The binder covers a mostly helical surface of the S-adenosylmethionine decarboxylase proenzyme from Nitrososphaerota. Hydrophobic side chains lie there among arginines and lysines, and the adjoining loops are largely acidic. The binder, a 94-residue minibinder, meets this surface with helices 1 and 4.

Target sequence: MVWHHLMLDLYGCKLETLGDKSLARRIFKDLSRIIDLRMITEPVIIYYSGERDSSSGEGVSGFVIVAESHLSIHTDLRTNFASIDVYSCKEFDAEVVERYLIKVFGAERVERRFFLRGLKRSEVKSEVERQ

Starting binder sequence: QGLMGQVSRVFSSYFRQAFSLIERFLEANPEVAEDEEISIDEFFRKVRAGLPEDDQYFIDFFKEELKERIPQFARGEGVMPLVRQAIAELRAEQ

Co-folded model of the target and the binder:
Amino acid sequence: MVWHHLMLDLYGCKLETLGDKSLARRIFKDLSRIIDLRMITEPVIIYYSGERDSSSGEGVSGFVIVAESHLSIHTDLRTNFASIDVYSCKEFDAEVVERYLIKVFGAERVERRFFLRGLKRSEVKSEVERQ
Amino acid sequence: QGLMGQVSRVFSSYFRQAFSLIERFLEANPEVAEDEEISIDEFFRKVRAGLPEDDQYFIDFFKEELKERIPQFARGEGVMPLVRQAIAELRAEQ
Repeated sequence: MVWHHLMLDLYGCKLETLGDKSLARRIFKDLSRIIDLRMITEPVIIYYSGERDSSSGEGVSGFVIVAESHLSIHTDLRTNFASIDVYSCKEFDAEVVERYLIKVFGAERVERRFFLRGLKRSEVKSEVERQ
Repeated sequence: QGLMGQVSRVFSSYFRQAFSLIERFLEANPEVAEDEEISIDEFFRKVRAGLPEDDQYFIDFFKEELKERIPQFARGEGVMPLVRQAIAELRAEQ
């Protein structure tokens, strides 16, 4: 078993999408259905201002636990930026996730990173190769 | 093969879920099911209007993915034969 980790950095997002906690909740619901993951907790979603405690900015931060991993969203209103993680031991279509998020945020540019994790666990389970 | 052969295996669950909603809609709205000339835009507007809010968002994105992945749907006219074919193909895979 390996873990699929998709990381998407969205630039030039529409400002009205970045501070909306209800939208973040909908994104978790939509993504879970689109890539066939099951949410097993309520999403935790916080609006962070940074007015007193940070020079970093203002945005929404949220995550939800799905059956074998998590989804997360972090936005920054000051830079029109959104950062999304999809982490799952279940295979999923990274391109459809990217297209959905571009549409929802109206993003102008995306940087995508994708990694397989826990490779040693998979190699141990490949016992046919030792024979 | 067919319409669904243009959809990857890891994405087929999404298409199955969406066509299940569409199938239930058509059962409840036989006049739409009989409209052989209905455009893709008019069809999805009617489907969307009959769904709860969470399903509306799900269907909105599905319409775009359907056109992207199955070019026959991108032409936009007379969509009902294609809808029936897709449903039939998905049933045969089960």

All structures and outcomes here are computed predictions, not laboratory measurements. Each mutant is made from the current lead and compared with it, beginning with the starting design.

## Mutant 1: V10N

V10N leaves predicted binding about unchanged. The binder's Val10, on helix 1, rests against the target's loop residues Glu91 and Asp93, whereas the polar asparagine only grazes target Ile34. Losing that packing has no evident cost in this background, and the starting design stays.

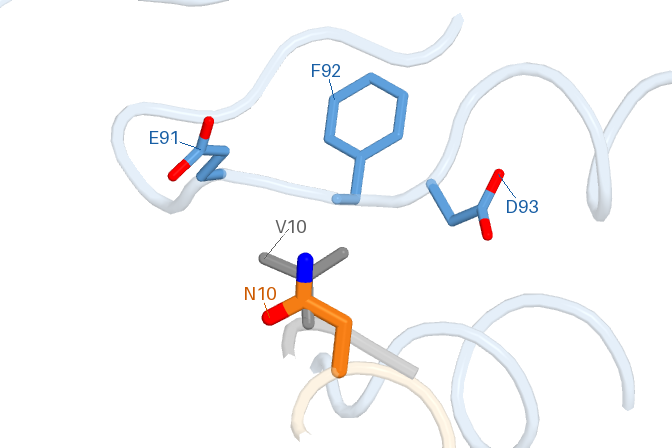
V10N, with the old side chain in gray, the new one in orange and target Glu91, Phe92 and Asp93 in blue. In every panel, a dashed line is a polar contact in that particular model; the discussion ignores those that don't recur across predictions.

## Mutant 2: Q17W

Q17W is predicted to impair binding. Gln17, on binder helix 1, hydrogen-bonds to the backbone of target Arg33. The bulky tryptophan cannot be placed reliably, so loss of that bond is only a tentative explanation.

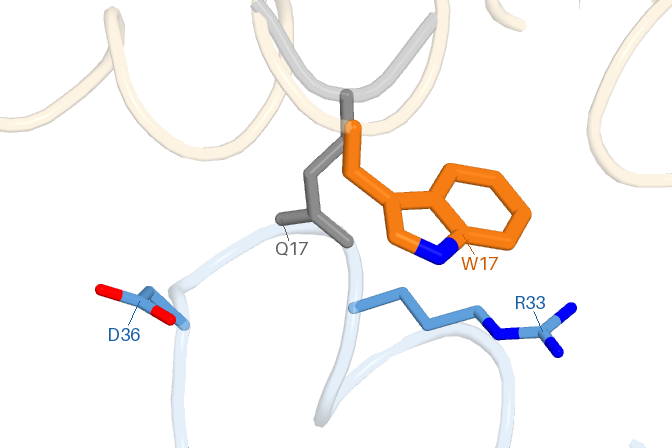
Q17W beside target Arg33 and Asp36.

## Mutant 3: S13G

S13G scores far above the starting design and becomes the current lead. Ser13, on binder helix 1, touches and hydrogen-bonds to target Asp36, while glycine makes only glancing contact with Arg33 and Asp36.

Several neighbors adjust. Binder Gln17 trades its bond to the Arg33 backbone for one to Asp36, binder Val10 reaches target Phe92, and binder Asp55 pairs with target Lys29. The binder's Glu53 loses its salt bridge to Arg26, and its Glu65 leaves Val96. Removing the serine side chain may let the helix settle more favorably, outweighing glycine's usual cost to helix stability.

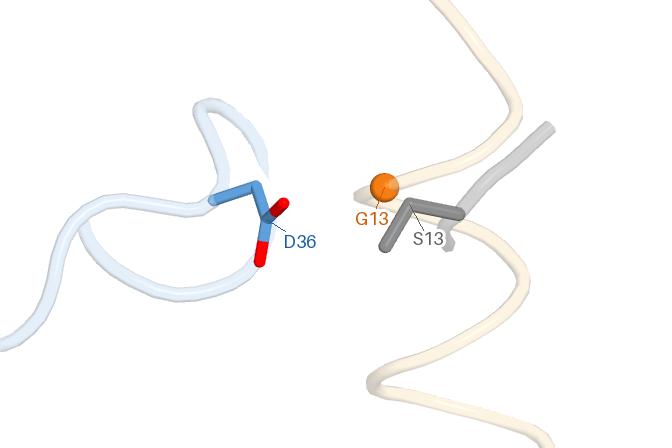
S13G next to target Asp36.

## Mutant 4: V10Y

The predicted effect of V10Y is strongly negative. In the current lead, Val10 lies against target Glu91, Phe92 and Asp93. Tyrosine contacts only Glu91, adding a hydrogen bond to it, and binder Gln17 loses its bond to target Asp36. The ring may be too large to sit snugly against this loop.

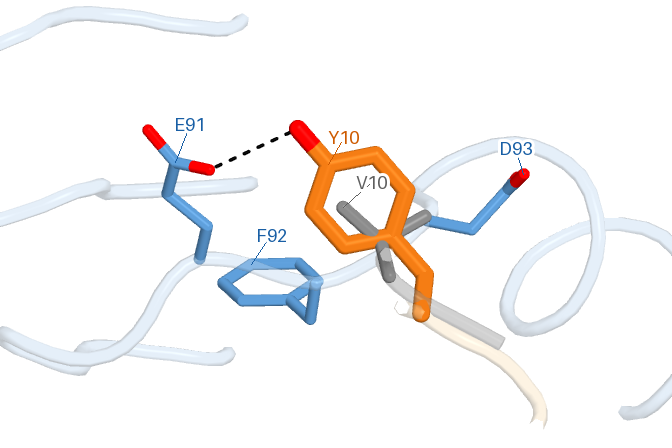
V10Y with target Glu91, Phe92 and Asp93.

## Mutant 5: E68R

E68R is expected to help, and it is carried forward. Glu68, on binder helix 4, has no consistent partner, whereas arginine lies against target Arg99. Binder Glu65 also regains contact with target Val96, while binder Phe61 loses contact with Lys103. Bringing positive charges together would normally be unfavorable, but arginines can stack, and the added packing may outweigh the repulsion.

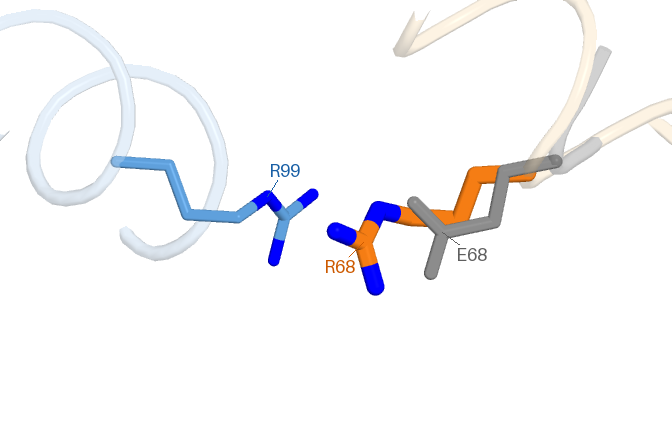
E68R alongside target Arg99.

## Mutant 6: Y57L

Y57L scores about level with the current lead and is not kept. At this helix 4 position, tyrosine and leucine both sit against target Tyr100 and Val104. That suggests hydrophobic contact matters more here than the aromatic ring or its hydroxyl.

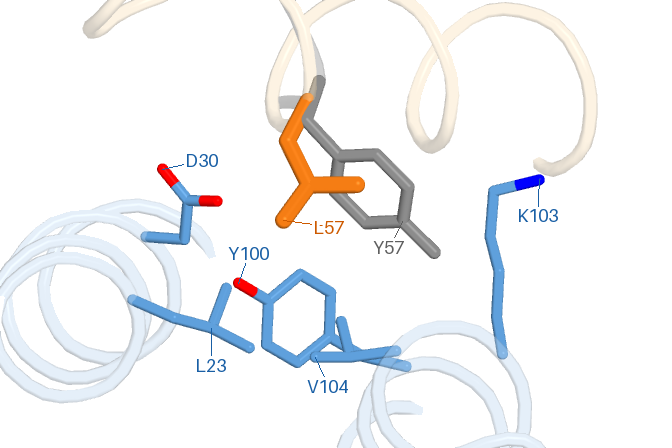
Y57L among target Leu23, Asp30, Tyr100, Lys103 and Val104.

## Mutant 7: Q17S

Q17S is expected to hurt. Binder Gln17 leans on target Arg33 and hydrogen-bonds to Asp36, but the shorter serine scarcely reaches Arg33 and loses the bond. Binder Phe11 also comes away from target Asp93 and Val96, so the effect may extend along helix 1.

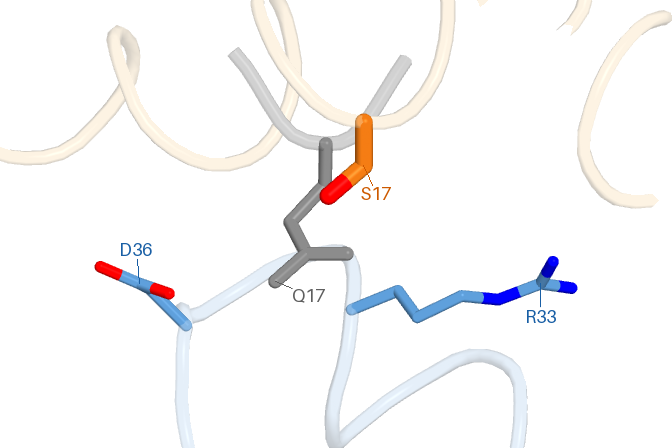
Q17S near target Arg33 and Asp36.

## Mutant 8: R69H

R69H has a neutral predicted effect. Arg69, on binder helix 4, sits near the similarly charged target Arg99, and histidine makes no lasting contact with the target. Any relief from repulsion brings no apparent benefit, so the arginine stays.

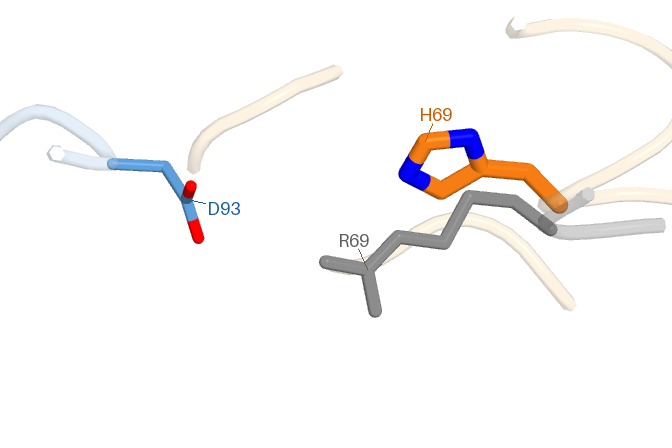
R69H with target Asp93.

## Mutant 9: F58Q

F58Q scores far below the current lead. The ring of Phe58, on binder helix 4, lies against target Asp30 and Arg33. Glutamine still touches Arg33 and hydrogen-bonds to Asp30, but binder Phe11 and Gln17 lose their packing against target Asp93 and Arg33, respectively. New polar contacts, including salt bridges elsewhere, apparently cannot replace the ring's broad nonpolar face.

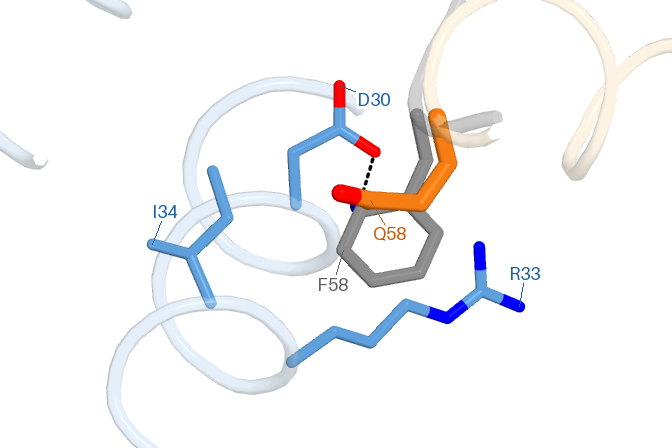
F58Q beside target Asp30, Arg33 and Ile34.

## Mutant 10: F58R

F58R is predicted to impair binding severely. Arginine keeps contact with target Arg33 but places a like charge beside it and gives up the packing against Asp30. Binder Asp55 also loses its salt bridge to target Lys29. Since neutral glutamine also fares badly, loss of the ring is a likelier common cause than charge.

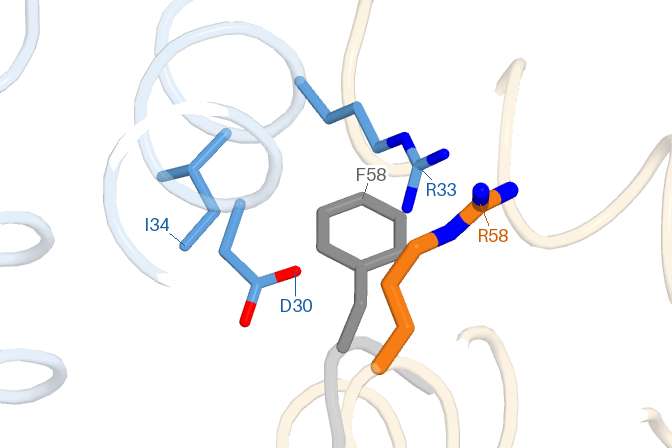
F58R with target Asp30, Arg33 and Ile34.

## Mutant 11: D55W

D55W has a large negative predicted effect. Asp55, on binder helix 4, forms salt bridges with target Lys29 and Arg33, whereas tryptophan merely rests against Arg33. Binder Asp54 takes over the pairing with Arg33, and binder Phe58 loses contact with target Asp30. The bulky ring probably disturbs the arrangement around this basic patch.

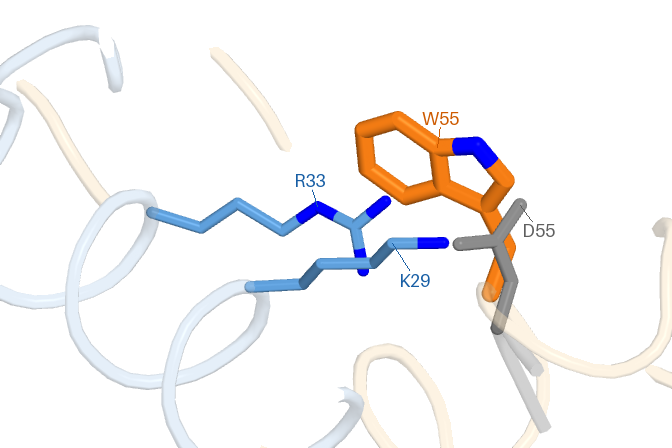
D55W next to target Lys29 and Arg33.

## Mutant 12: V10Y

V10Y, now in a background containing Arg68, scores below the current lead. Tyrosine retains valine's contacts with target Glu91 and Phe92 and hydrogen-bonds to Glu91, which also pairs with binder Arg9. However, binder Phe11 loses target Asp93 and Val96. As before, the larger side chain seems to fit at the expense of other helix 1 contacts.

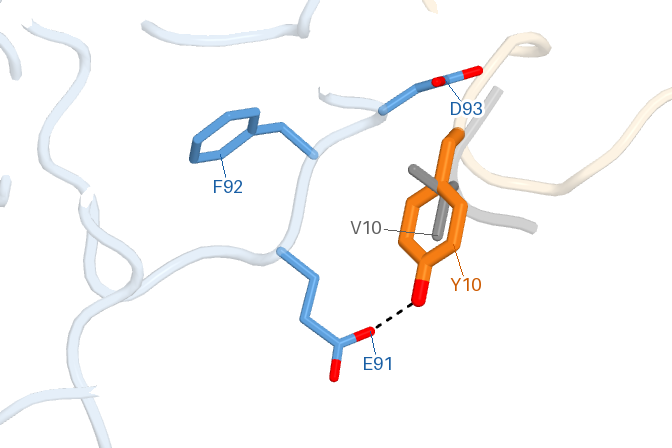
V10Y beside target Glu91, Phe92 and Asp93.

## Mutant 13: V10N

With Gly13 and Arg68 present, V10N is expected to hurt. Valine sits against target Glu91 and Phe92, while asparagine finds no stable partner. The same replacement is neutral in the starting design, which suggests that this loop contact matters more in the current lead.

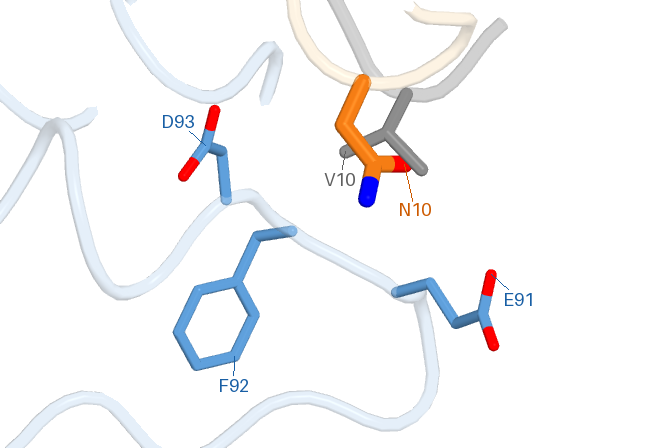
V10N near target Glu91, Phe92 and Asp93.

## Mutant 14: F11L

F11L is predicted to improve binding, and this mutant becomes the current lead. On helix 1, leucine touches target Asp93 and Val96 just as phenylalanine does. The smaller side chain may fit more easily, but the contacts do not explain the gain.

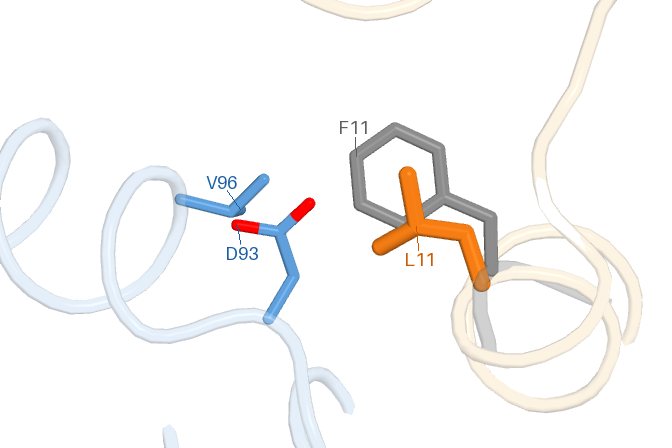
F11L with target Asp93 and Val96.

## Mutant 15: D55S

D55S makes little difference to predicted binding and is not adopted. Serine exchanges the salt bridges to target Lys29 and Arg33 for a hydrogen bond to Arg33, and binder Asp54 gains contact with target Arg26. Set beside D55W, this suggests that a small polar side chain suffices even without a charge.

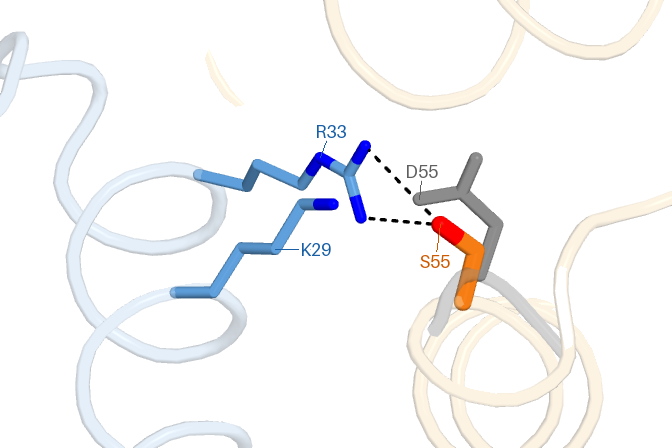
D55S alongside target Lys29 and Arg33.

## Mutant 16: Q17S

Q17S, this time with Leu11 in the binder, scores on a par with the current lead. Serine loses the hydrogen bond to target Asp36 but stays against Arg33, and binder position 11 keeps its contacts. The earlier penalty may therefore reflect lost packing more than the lost bond. Gln17 remains.

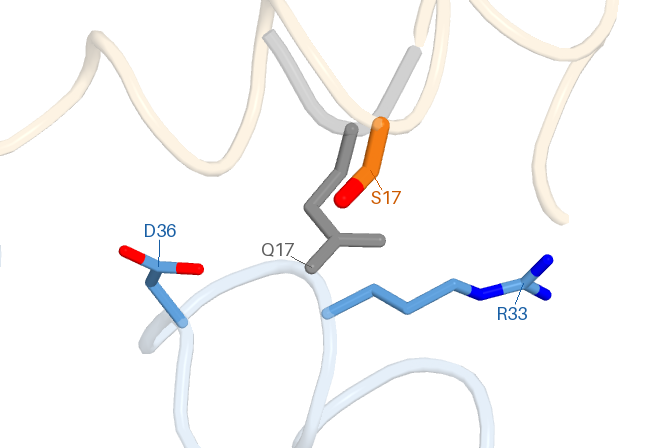
Q17S with target Arg33 and Asp36.

## Mutant 17: F61I

The predicted effect of F61I is negative. Phe61, on binder helix 4, spans target Ile34, Val96, Arg99 and Tyr100. Isoleucine reaches only Tyr100, and binder Leu11 loses contact with target Val96. The smaller, branched side chain seems unable to cover this largely hydrophobic patch.

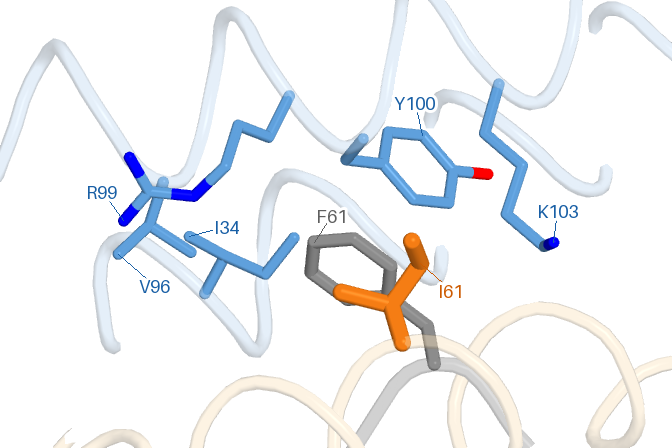
F61I among target Ile34, Val96, Arg99, Tyr100 and Lys103.

## The best design

The best design is mutant 14, which carries S13G+E68R+F11L. It scores far above the start, and its interface is predicted with confidence.

Final binder sequence: QGLMGQVSRVLSGYFRQAFSLIERFLEANPEVAEDEEISIDEFFRKVRAGLPEDDQYFIDFFKEELKRRIPQFARGEGVMPLVRQAIAELRAEQ

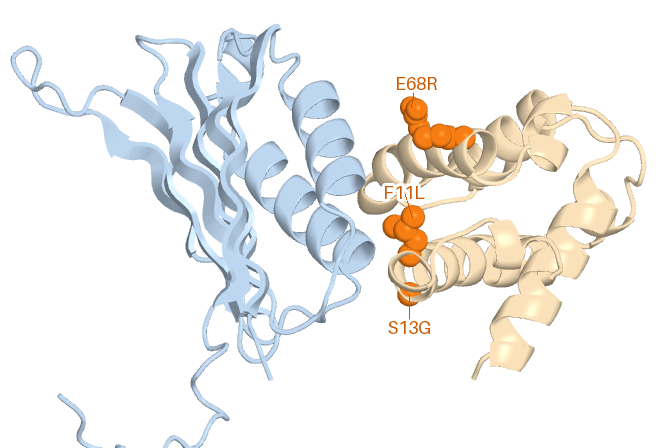
The whole final complex, with the target in pale blue, the binder in pale orange and the side chains that differ from the start as orange spheres.

## What this target wants

The predictions favor phenylalanines at binder positions 58 and 61 on helix 4, the first against target Asp30 and Arg33, the second across Ile34, Val96, Arg99 and Tyr100. Position 57 accepts tyrosine or leucine against target Tyr100 and Val104. Position 55 suits a small polar residue facing target Lys29 and Arg33, and position 68 prefers arginine to glutamate despite the nearby target Arg99.

On helix 1, they favor compact side chains: valine at 10 against the target's Glu91 and Phe92, leucine at 11 against Asp93 and Val96, and especially glycine at 13 opposite Asp36. Glutamine is the most dependable residue tried at 17, with serine tolerated in only one background.

The replacements to avoid, by these predictions, are large aromatics at 10, 17 and 55, glutamine or arginine at 58, and isoleucine at 61. Asparagine at 10 is also disfavored once Gly13 and Arg68 are present. Added hydrogen bonds and salt bridges should not be expected to make up for lost packing on this surface.